The target is a bacterial protein annotated as a putative zinc ribbon domain-containing protein, of which the sequence used here may be a single domain. Its binding site combines loops near the amino terminus with neighbouring helices, and presents a mixture of aliphatic, aromatic and polar groups.

Target sequence: MGTKFCQSCGMPMIASEQFGKNENGSINEDYCSYCFQNGNFTQDYTMEEMIEHCAQFTDEFNKGNNTNYTKKEAIEEMKKFFPLLKRWQQQV

The binder is a nanobody (VHH) of 122 residues, with the starting sequence: QWQLVESGGGLVQAGGSLRLSCTASGFTLSAGLTGWYRQTAGNEREWVAFIDIFGKTYYADSVKGRFTISRDNAKNTVYLQMNSLKPEDTAVYYCATYIWGLFRRPEEYSYWGQGTPVTVSS

The two are predicted to dock like this:
């Protein structure tokens, strides 16, 4: 079960195409293809901006988990988790 | 009660086709990365095909062009259409889903089926 998760947004990654690519085309094992392409992040978000972006999917999360988080509650949980991700640990 | 139920496995001759189904209850498959692994005796499970929350599909090189994954959100079901089957495709096929939890590792939000055996005779 060599499952990894994106160190920018938490997305699970299994297939090689789900991983971001370095400039030379090699797989970057830390980031997903939605966050990292051609050796660069696809957006210049702060952690807070990424959390707000991901919060748009709260309804999908609720359906998958059979839960009733509000967007505010989902943001509060992400504020606990995202600081553990590599991308956000290096923001000084 | 949350579960995944696979069906559609069986015995088929090389060159034949099978369609596997994986139906979820208690949670919604479209909220996660869902698909199939397979395992032969004495080997680690290998991923086969997955579909993500955006509907994008991913295939292992060994099955590209022969297998097609799809999702029917109304039925909460993922299908694996397996065409041009080879003896090398013989395995137990497992449905798995990794829910994108927004704030947790995917290992904490994974669900697995019991497996459905597929045998491809030469």
């Amino acid at each position: 079960m060599g499952t990894k998760f994106c160190q920018s947004c938490g997305m699970p990654m299994i297939a090689s195409e789900q991983f971001g690519k370095n400039e030379n085309g090699s797989i970057n094992e830390d980031y997903c293809s939605y966050c990292f392409q051609n050796g660069n992040f696809t957006q210049d978000y702060t952690m807070e901006e990424m959390i707000e972006h991901c919060a748009q999917f709260t309804d999908e999360f609720n359906k998958g988990n059979n839960t009733n988080y509000t967007k505010k509650e989902a943001i509060e949980e992400m504020k606990k988790f995202f600081p553990l991700l590599k991308r956000w640990q290096q923001q000084v | 009660q949350w579960q995944l139920v696979e069906s559609g496995g069986g015995l088929v001759q090389a060159g034949g086709s099978l369609r596997l189904s994986c139906t979820a209850s208690g949670f919604t498959l479209s909220a996660g990365l869902t698909g199939w692994y397979r395992q032969t005796a004495g080997n680690e499970r290998e991923w086969v095909a997955f579909i993500d929350i955006f509907g994008k599909t991913y295939y292992a090189d060994s099955v590209k062009g022969r297998f097609t994954i799809s999702r029917d959100n109304a039925k909460n079901t993922v299908y694996l259409q397996m065409n041009s089957l080879k003896p090398e495709d013989t395995a137990v096929y497992y449905c798995a889903t990794y829910i994108w939890g927004l704030f947790r590792r995917p290992e904490e939000y994974s669900y697995w089926g019991q497996g459905t055996p597929v045998t491809v005779s030469s």

Residues are numbered sequentially along each chain, not by an antibody scheme. All structures and outcomes are computed, and none has been tested by experiment. Each mutant is made from the best design so far, initially the starting design, and compared with it.

The first mutant, Tyr98→Gln/Leu102→Met/Arg104→Val/Tyr109→Thr, alters CDR3. Binder Tyr98 hydrogen-bonds to target Thr3 and lies against Pro12 and Ile14. Leu102 meets target Cys54, Phe61 and Met78, Arg104 grazes Phe81, and Tyr109 rests on Phe61. The mutant comes out behind in the prediction and cannot be placed reliably on the target. Losing the tyrosine rings may remove useful packing, though no single mutation can be blamed.

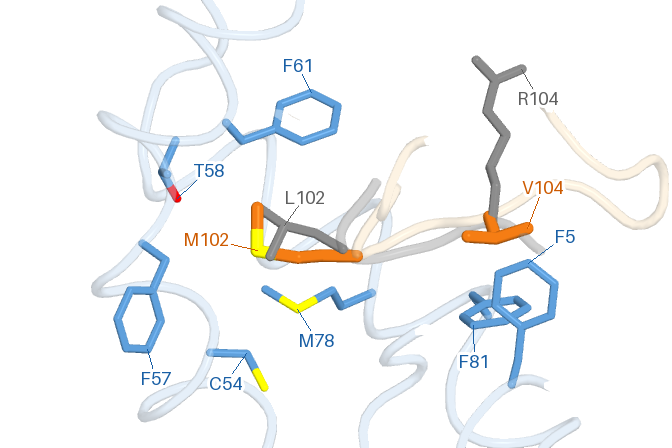
Leu102→Met and Arg104→Val near target Cys54, Phe61, Met78 and Phe81, with old side chains in gray, new ones in orange and target residues in blue. Here and below, any dashes link polar atoms that lie close in one sampled model; the text follows the consensus of the predictions, so the two can differ.

Leu33→Tyr replaces a CDR1 leucine that sits against target Pro12, Ile14 and Gln18. In the prediction it comes out far behind, with no dependable binding mode. The phenol ring is probably too large for the space that leucine occupies.

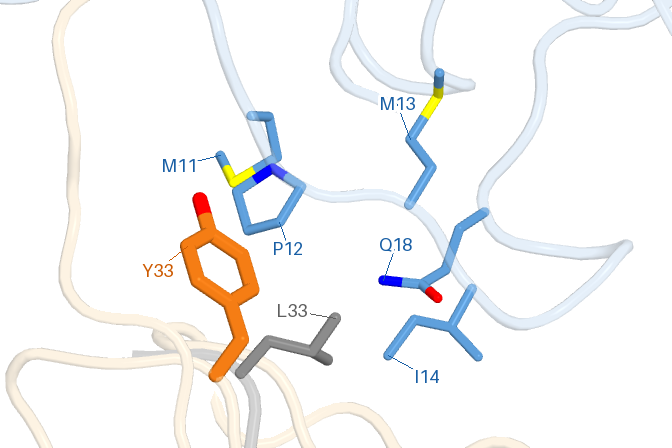
Leu33→Tyr, overlaid on the earlier pose, beside target Pro12, Ile14 and Gln18.

In Asp52→Ser/Phe103→Met, the original CDR2 aspartate hydrogen-bonds to target Tyr34, and the CDR3 phenylalanine lies among target Phe61, Tyr69, Glu77 and Met78. The pair comes out far behind, and its position is uncertain. Serine may be too short to keep the bond, or flexible methionine may be a poor substitute for a rigid ring.

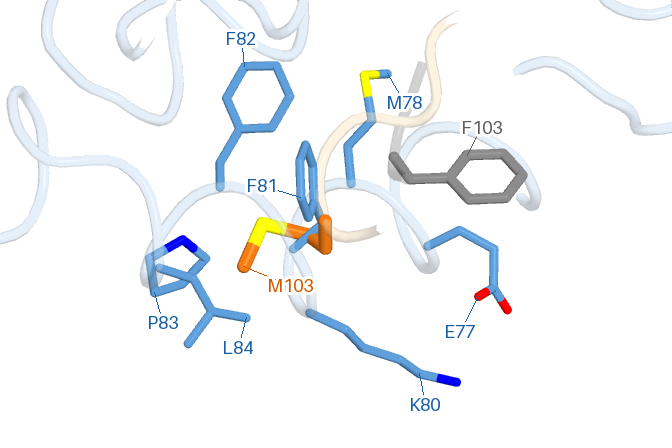
Phe103→Met, overlaid on the earlier pose, near target Glu77, Met78 and Phe81.

Pro106→Tyr changes a CDR3 proline in contact with target Phe5. The prediction puts it about level, so proline stays. The tyrosine finds no lasting partner, which suggests that this contact with Phe5 is dispensable.

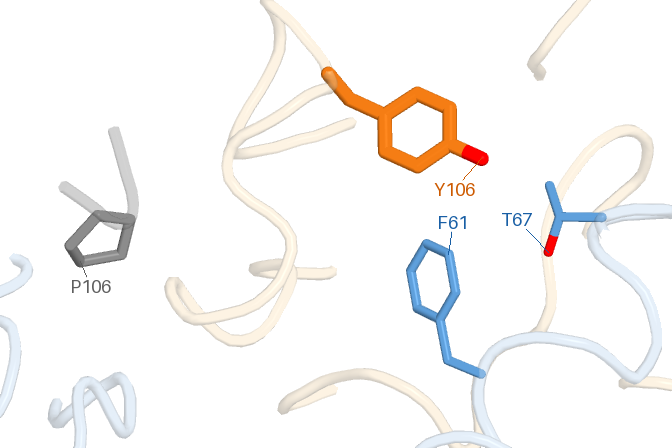
Pro106→Tyr near target Phe61 and Thr67, with the earlier binder overlaid on the new pose.

Thr28→Ala/Tyr98→His/Trp100→Glu/Leu102→Ile revisits Tyr98 and Leu102, with their contacts around target Pro12 and Phe61. It also changes Thr28 in CDR1, which hydrogen-bonds to the backbone of target Lys63, and Trp100 in CDR3, which bonds to the backbone of target Cys9 and covers Gly10 to Pro12, Cys54 and Phe57. This mutant comes out behind, without a trustworthy pose. Burying glutamate on a largely nonpolar surface is one plausible cost.

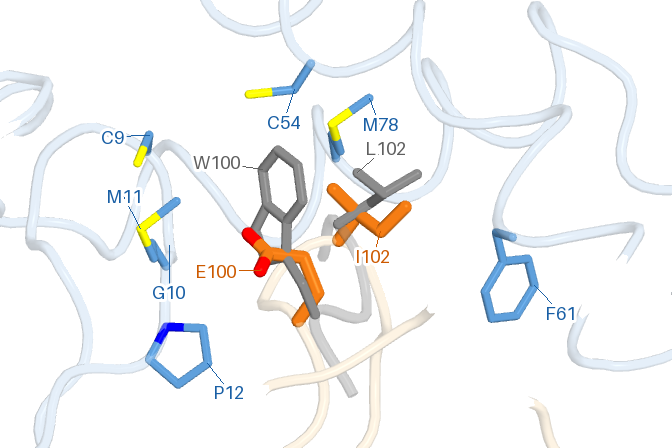
Trp100→Glu and Leu102→Ile with target Cys9 to Pro12, Cys54, Phe61 and Met78.

Tyr58→Phe/Leu102→Tyr/Arg104→Lys/Tyr109→Phe changes a CDR2 tyrosine lying along target Ala15, Glu17 and Gln18, together with CDR3 residues facing target Cys54, Phe61, Met78 and Phe81. The prediction places it behind and leaves its contacts unresolved. The added bulk at position 102 is the least conservative change and a reasonable suspect, but its effect is not isolated.

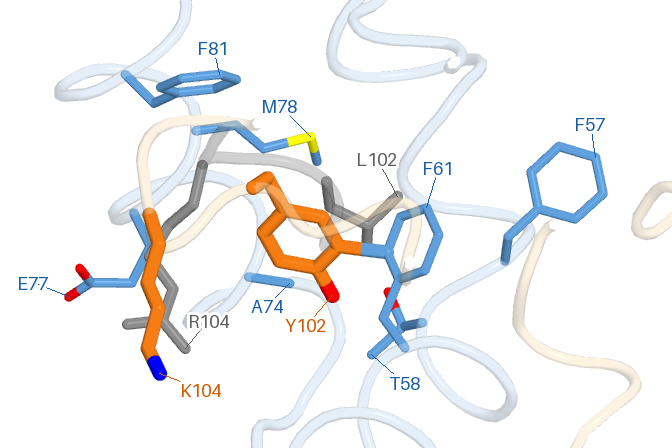
Leu102→Tyr and Arg104→Lys near target Phe57, Phe61, Met78 and Phe81.

Phe54→Trp enlarges a CDR2 ring that touches target Met11, Tyr34 and Phe57. It comes out behind, and no reliable complex emerges. Although both residues are aromatic, the broader indole may not fit among these neighbours.

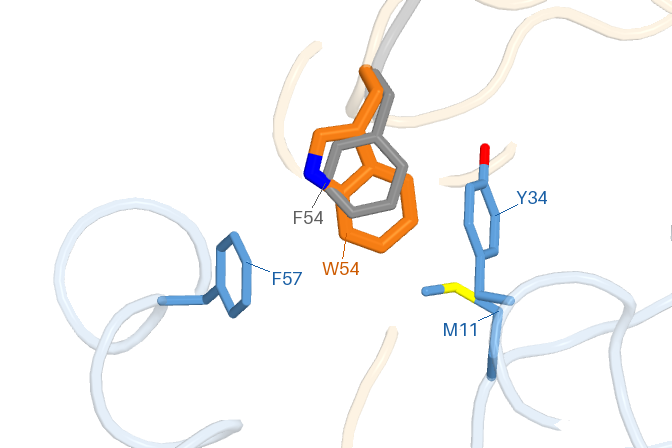
Phe54→Trp, overlaid on the earlier pose, with target Met11, Tyr34 and Phe57.

Phe50→Ile/Tyr58→Gly/Phe103→Met/Tyr109→Leu replaces four aromatic residues. In CDR2, Phe50 meets target Ile14 and Tyr58 meets the stretch just beyond it, while in CDR3 both Phe103 and Tyr109 touch target Phe61. The result comes out far behind in the prediction, with no settled orientation. Removing so much flat surface probably loosens the fit in both parts of the site.

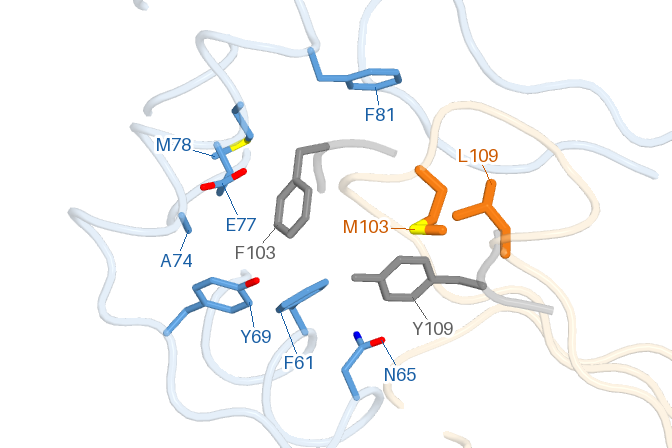
Phe103→Met and Tyr109→Leu, overlaid on the earlier pose, near target Phe61, Tyr69 and Met78.

Gly26→Ser/Gly101→Val adds side chains to a CDR1 glycine that brushes target Asn66 and a CDR3 glycine with no steady partner. This mutant comes out ahead, and both mutations are carried forward. Val101 nestles against target Phe5 and Phe81 and forms a backbone-to-backbone hydrogen bond with Gly10, whereas Ser26 makes no persistent contact. Valine is therefore the likelier contributor, perhaps by filling a nonpolar gap and stiffening the loop. The gain comes even though binder Asp61 now approaches the like-charged target Glu17.

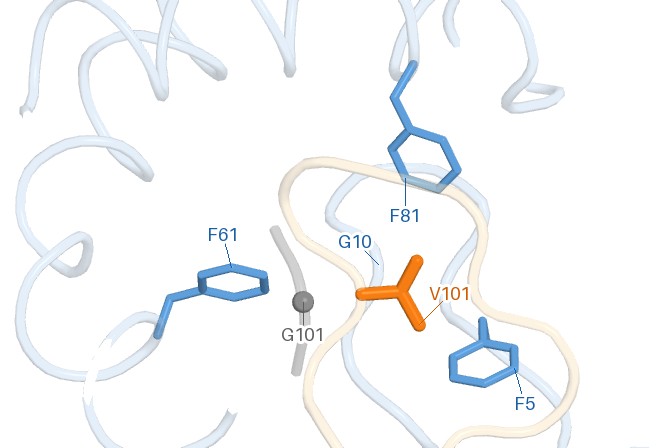
Gly101→Val with target Phe5, Gly10, Phe61 and Phe81.

Glu108→Tyr changes a CDR3 residue that has no regular contact with the target. It comes out behind the best design so far. Yet the tyrosine reaches target Thr3, Phe5, Met11 and Pro12 and hydrogen-bonds to the Met11 backbone. Packing is also gained at target Tyr34 and Phe81, and the like-charge approach to Glu17 disappears. These contacts do not explain the result, and show that a fuller interface need not be predicted to bind better.

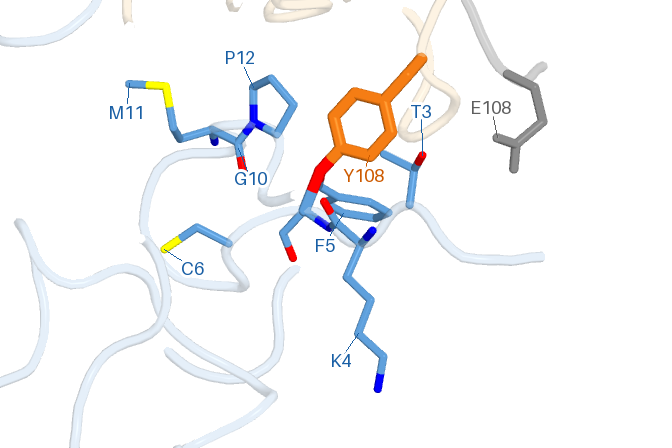
Glu108→Tyr with target Thr3, Phe5, Met11 and Pro12.

Leu33→Gly/Glu108→Thr removes the side chain facing target Pro12, Ile14 and Gln18 and again replaces the unengaged glutamate. The prediction puts it far behind and gives no credible placement. A cavity at position 33 is a likely cause, although the threonine may contribute.

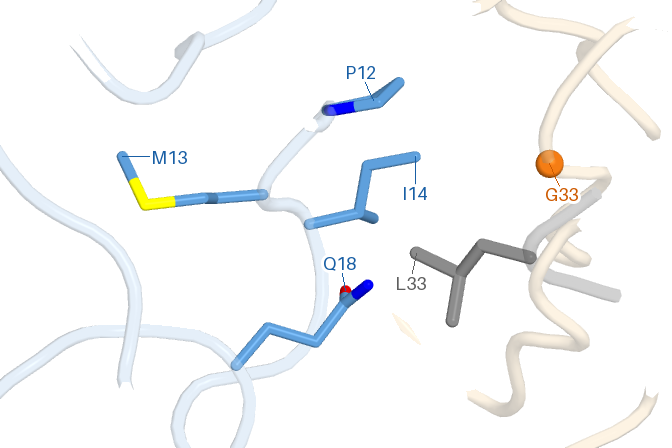
Leu33→Gly beside target Pro12, Met13, Ile14 and Gln18.

Leu33→Val shortens the same leucine by one carbon. It comes out about level and is not retained. Valine keeps target Pro12 and Ile14 but loses Gln18, while binder Tyr37 and Asp52 gain packing with target Ile14 and Tyr34, respectively. A smaller branched aliphatic residue appears sufficient here.

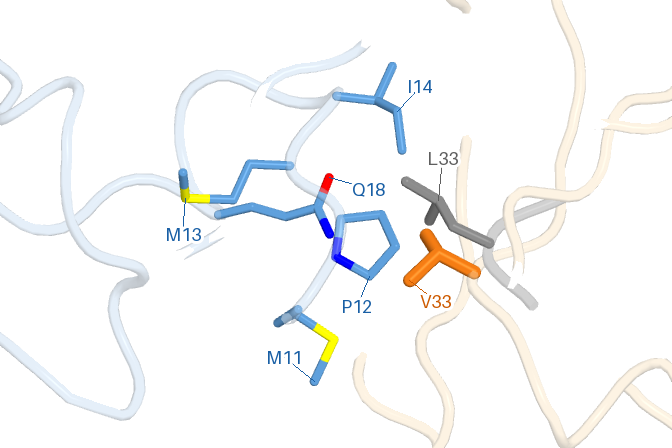
Leu33→Val beside target Pro12, Ile14 and Gln18.

Asp52→Tyr/Ile99→His replaces the hydrogen-bond partner of target Tyr34 and a CDR3 isoleucine that only skims target Phe5, Pro12, Gly64 and Asn65. The pair comes out far behind, its contacts undefined. Both mutants lacking Asp52 thus fare badly, which points to a role for its carboxylate, though each carries a second mutation.

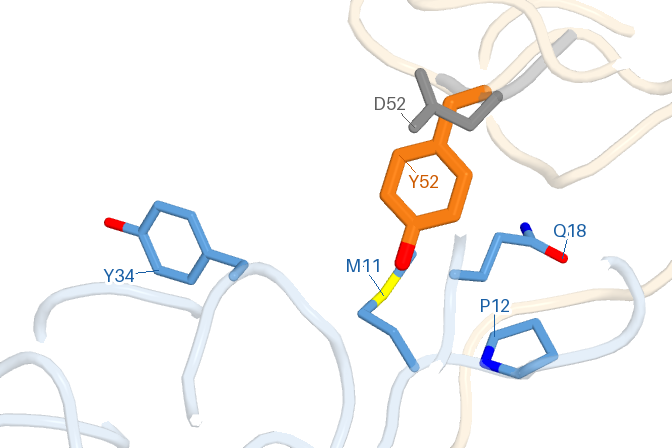
Asp52→Tyr near target Met11, Pro12, Gln18 and Tyr34.

Leu33→Trp puts an indole where leucine meets target Pro12, Ile14 and Gln18. Far behind is where this mutant comes out in the prediction, and it has no convincing pose. Taken with tyrosine, glycine and valine, it suggests a space that needs filling but cannot take a large ring.

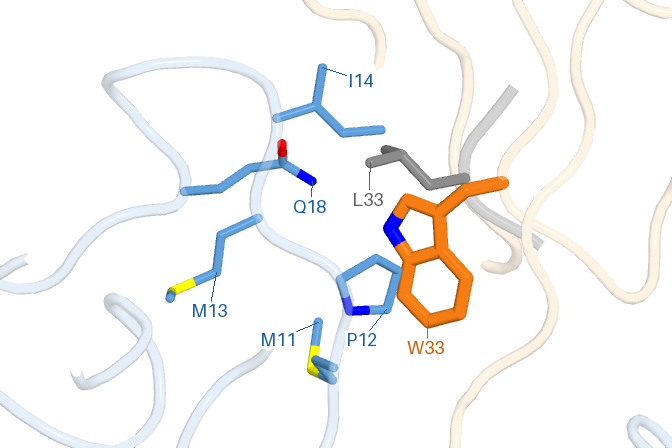
Leu33→Trp beside target Met11 to Ile14 and Gln18.

Ile99→Lys changes only the isoleucine that lies loosely near target Phe5, Pro12, Gly64 and Asn65. It comes out ahead and joins the best design so far. Lys99 hydrogen-bonds to the backbone of target Gly64 and lies along Asn65, and binder Val101 settles against target Gly10. A long, flexible donor seems to suit this polar edge, where the isoleucine side chain can form no hydrogen bond.

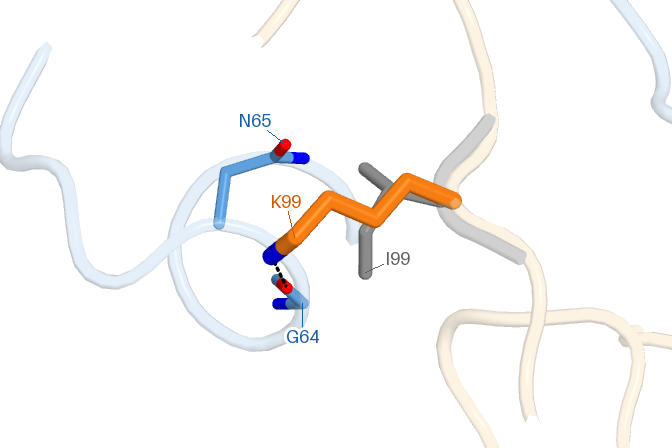
Ile99→Lys with target Gly64 and Asn65.

Ala31→Asp/Phe50→Tyr/Tyr58→Arg/Val101→Ala spans all three CDRs. Ala31 lightly contacts target Glu60, Lys63 and Gly64, while Phe50 and Tyr58 cover target Ile14, Ala15, Glu17 and Gln18, and Val101 engages target Phe5, Gly10 and Phe81. The mutant comes out far behind and cannot be positioned with confidence. Aspartate may be repelled by Glu60 and alanine may underfill the space valine occupies, but these effects cannot be separated from the CDR2 changes.

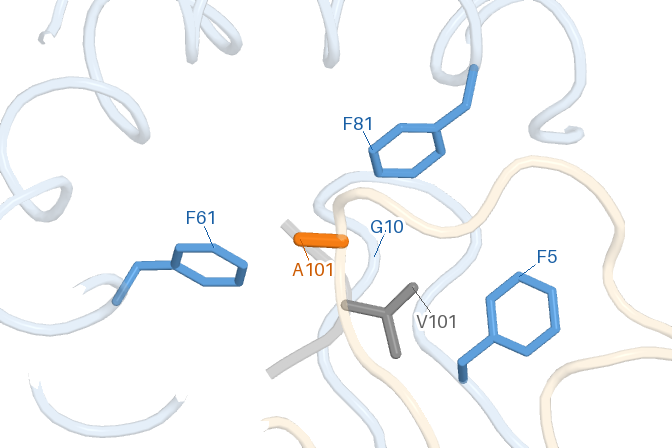
Val101→Ala with target Phe5, Gly10, Phe61 and Phe81.

Lys99→Arg/Val101→Pro/Leu102→Ile/Pro106→Arg stays within CDR3. Beforehand, Lys99 and Val101 bond to the target backbone at Gly64 and Gly10, Leu102 touches target Cys54 and Phe61, and Pro106 has no stable contact. In the prediction the mutant comes out far behind. Arg99 loses the Gly64 bond, and Pro101 keeps Phe5 and Phe81 but loses the Gly10 bond, consistent with proline lacking an amide hydrogen. Ile102 shifts to target Met78, which binder Phe103 relinquishes. New bonds from Arg106 and Trp100 to the target backbone at Asn65 and Gly10 apparently do not compensate.

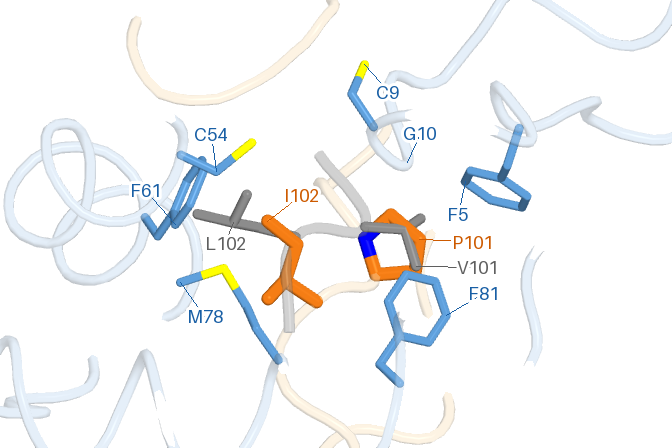
Leu102→Ile and Val101→Pro with target Phe5, Gly10, Cys54, Phe61, Met78 and Phe81.

Ala31→Ser/Trp100→Val/Phe103→Tyr/Pro106→Ser changes the alanine near target Glu60, the unengaged proline and two CDR3 aromatics. Trp100 bonds to target Cys9 and covers Gly10 to Pro12 and Phe57, while Phe103 lies among target Phe61, Tyr69, Ala74, Glu77 and Met78. The combination comes out ahead, and all four mutations are kept.

Ser31 now hydrogen-bonds to the Glu60 backbone. Val100 gives up the Cys9 bond and touches target Gly10, Pro12 and Phe61, Tyr103 keeps the same neighbours, and Ser106 stays free. Binder Phe27 and Arg105 gain contacts with target Gly64 and Asn65, while Phe54 loses target Met11 and Phe57, and Val101 keeps its Gly10 bond but not the packing there. A smaller residue at 100 may let the loops settle differently, but the credit belongs to the set.

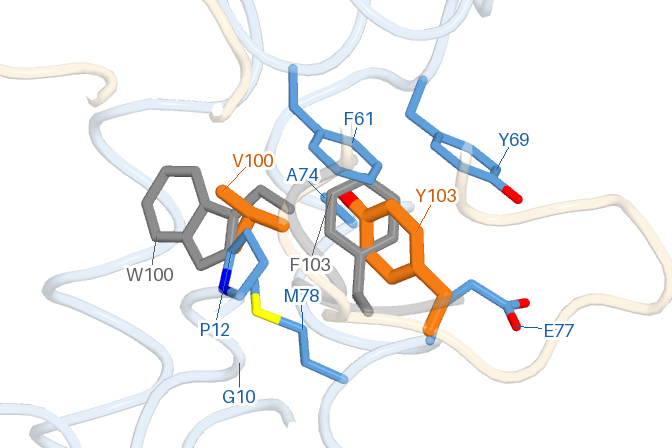
Phe103→Tyr and Trp100→Val with target Gly10, Pro12, Phe61, Tyr69, Glu77 and Met78.

Lys99→Thr/Val101→Ser puts short hydroxyl residues in place of the lysine bonded to target Gly64 and the valine engaging target Phe5, Gly10 and Phe81. The prediction leaves it far behind. Neither new residue holds a steady contact, and binder Val100 and Leu102 lose target Gly10 and Phe82, respectively. Threonine probably lacks the reach of lysine, and serine the nonpolar surface of valine.

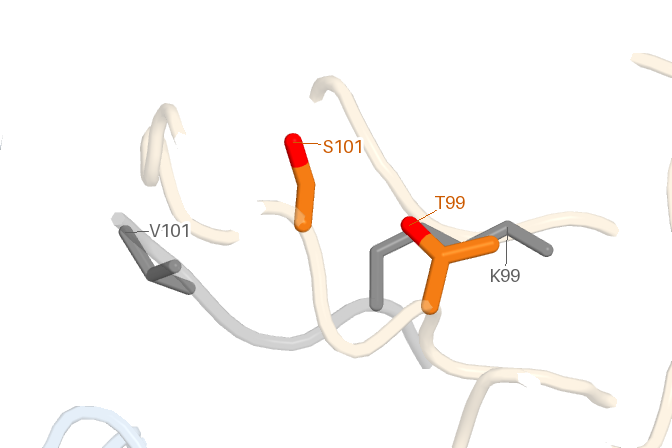
Val101→Ser and Lys99→Thr, with the earlier binder overlaid on the new pose.

The best design overall carries Gly26→Ser/Ala31→Ser/Ile99→Lys/Trp100→Val/Gly101→Val/Phe103→Tyr/Pro106→Ser. It comes out far ahead of the starting design in the prediction, and its interface is modelled with confidence.

Its sequence is: QWQLVESGGGLVQAGGSLRLSCTASSFTLSSGLTGWYRQTAGNEREWVAFIDIFGKTYYADSVKGRFTISRDNAKNTVYLQMNSLKPEDTAVYYCATYKVVLYRRSEEYSYWGQGTPVTVSS

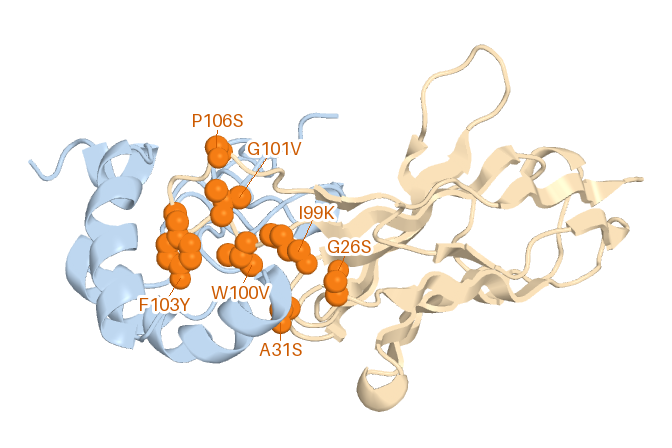
The whole final complex, with the target in pale blue, the binder in pale orange and side chains that differ from the start as orange spheres.

Against this target, the predictions favor a CDR3 that combines closely fitted nonpolar side chains with hydrogen bonds to the target backbone. Lysine at binder position 99, reaching target Gly64, is the one improvement shown in isolation. Combined mutations support valine at 101, against target Phe5 and Phe81 with its backbone free to bond to Gly10, along with leucine at 102 and an aromatic ring at 103 around target Phe61 and Met78. Position 100 can be as small as valine, and position 106 tolerates varied residues.

Outside CDR3, the favored binder has leucine or valine at 33 against target Pro12 and Ile14, and keeps Asp52 and Phe54 beside target Tyr34. On less direct evidence, it also keeps Phe50 and Tyr58 along target Ile14 to Gln18, and uses Thr28 and Ser31 to bond to the backbone of target Lys63 and Glu60. The predictions disfavor large rings at 33, tryptophan at 54 and tyrosine at 108, as well as combinations that empty position 33, replace Asp52, put acidic residues at 31 or 100, or exchange Val101 for alanine, serine or proline.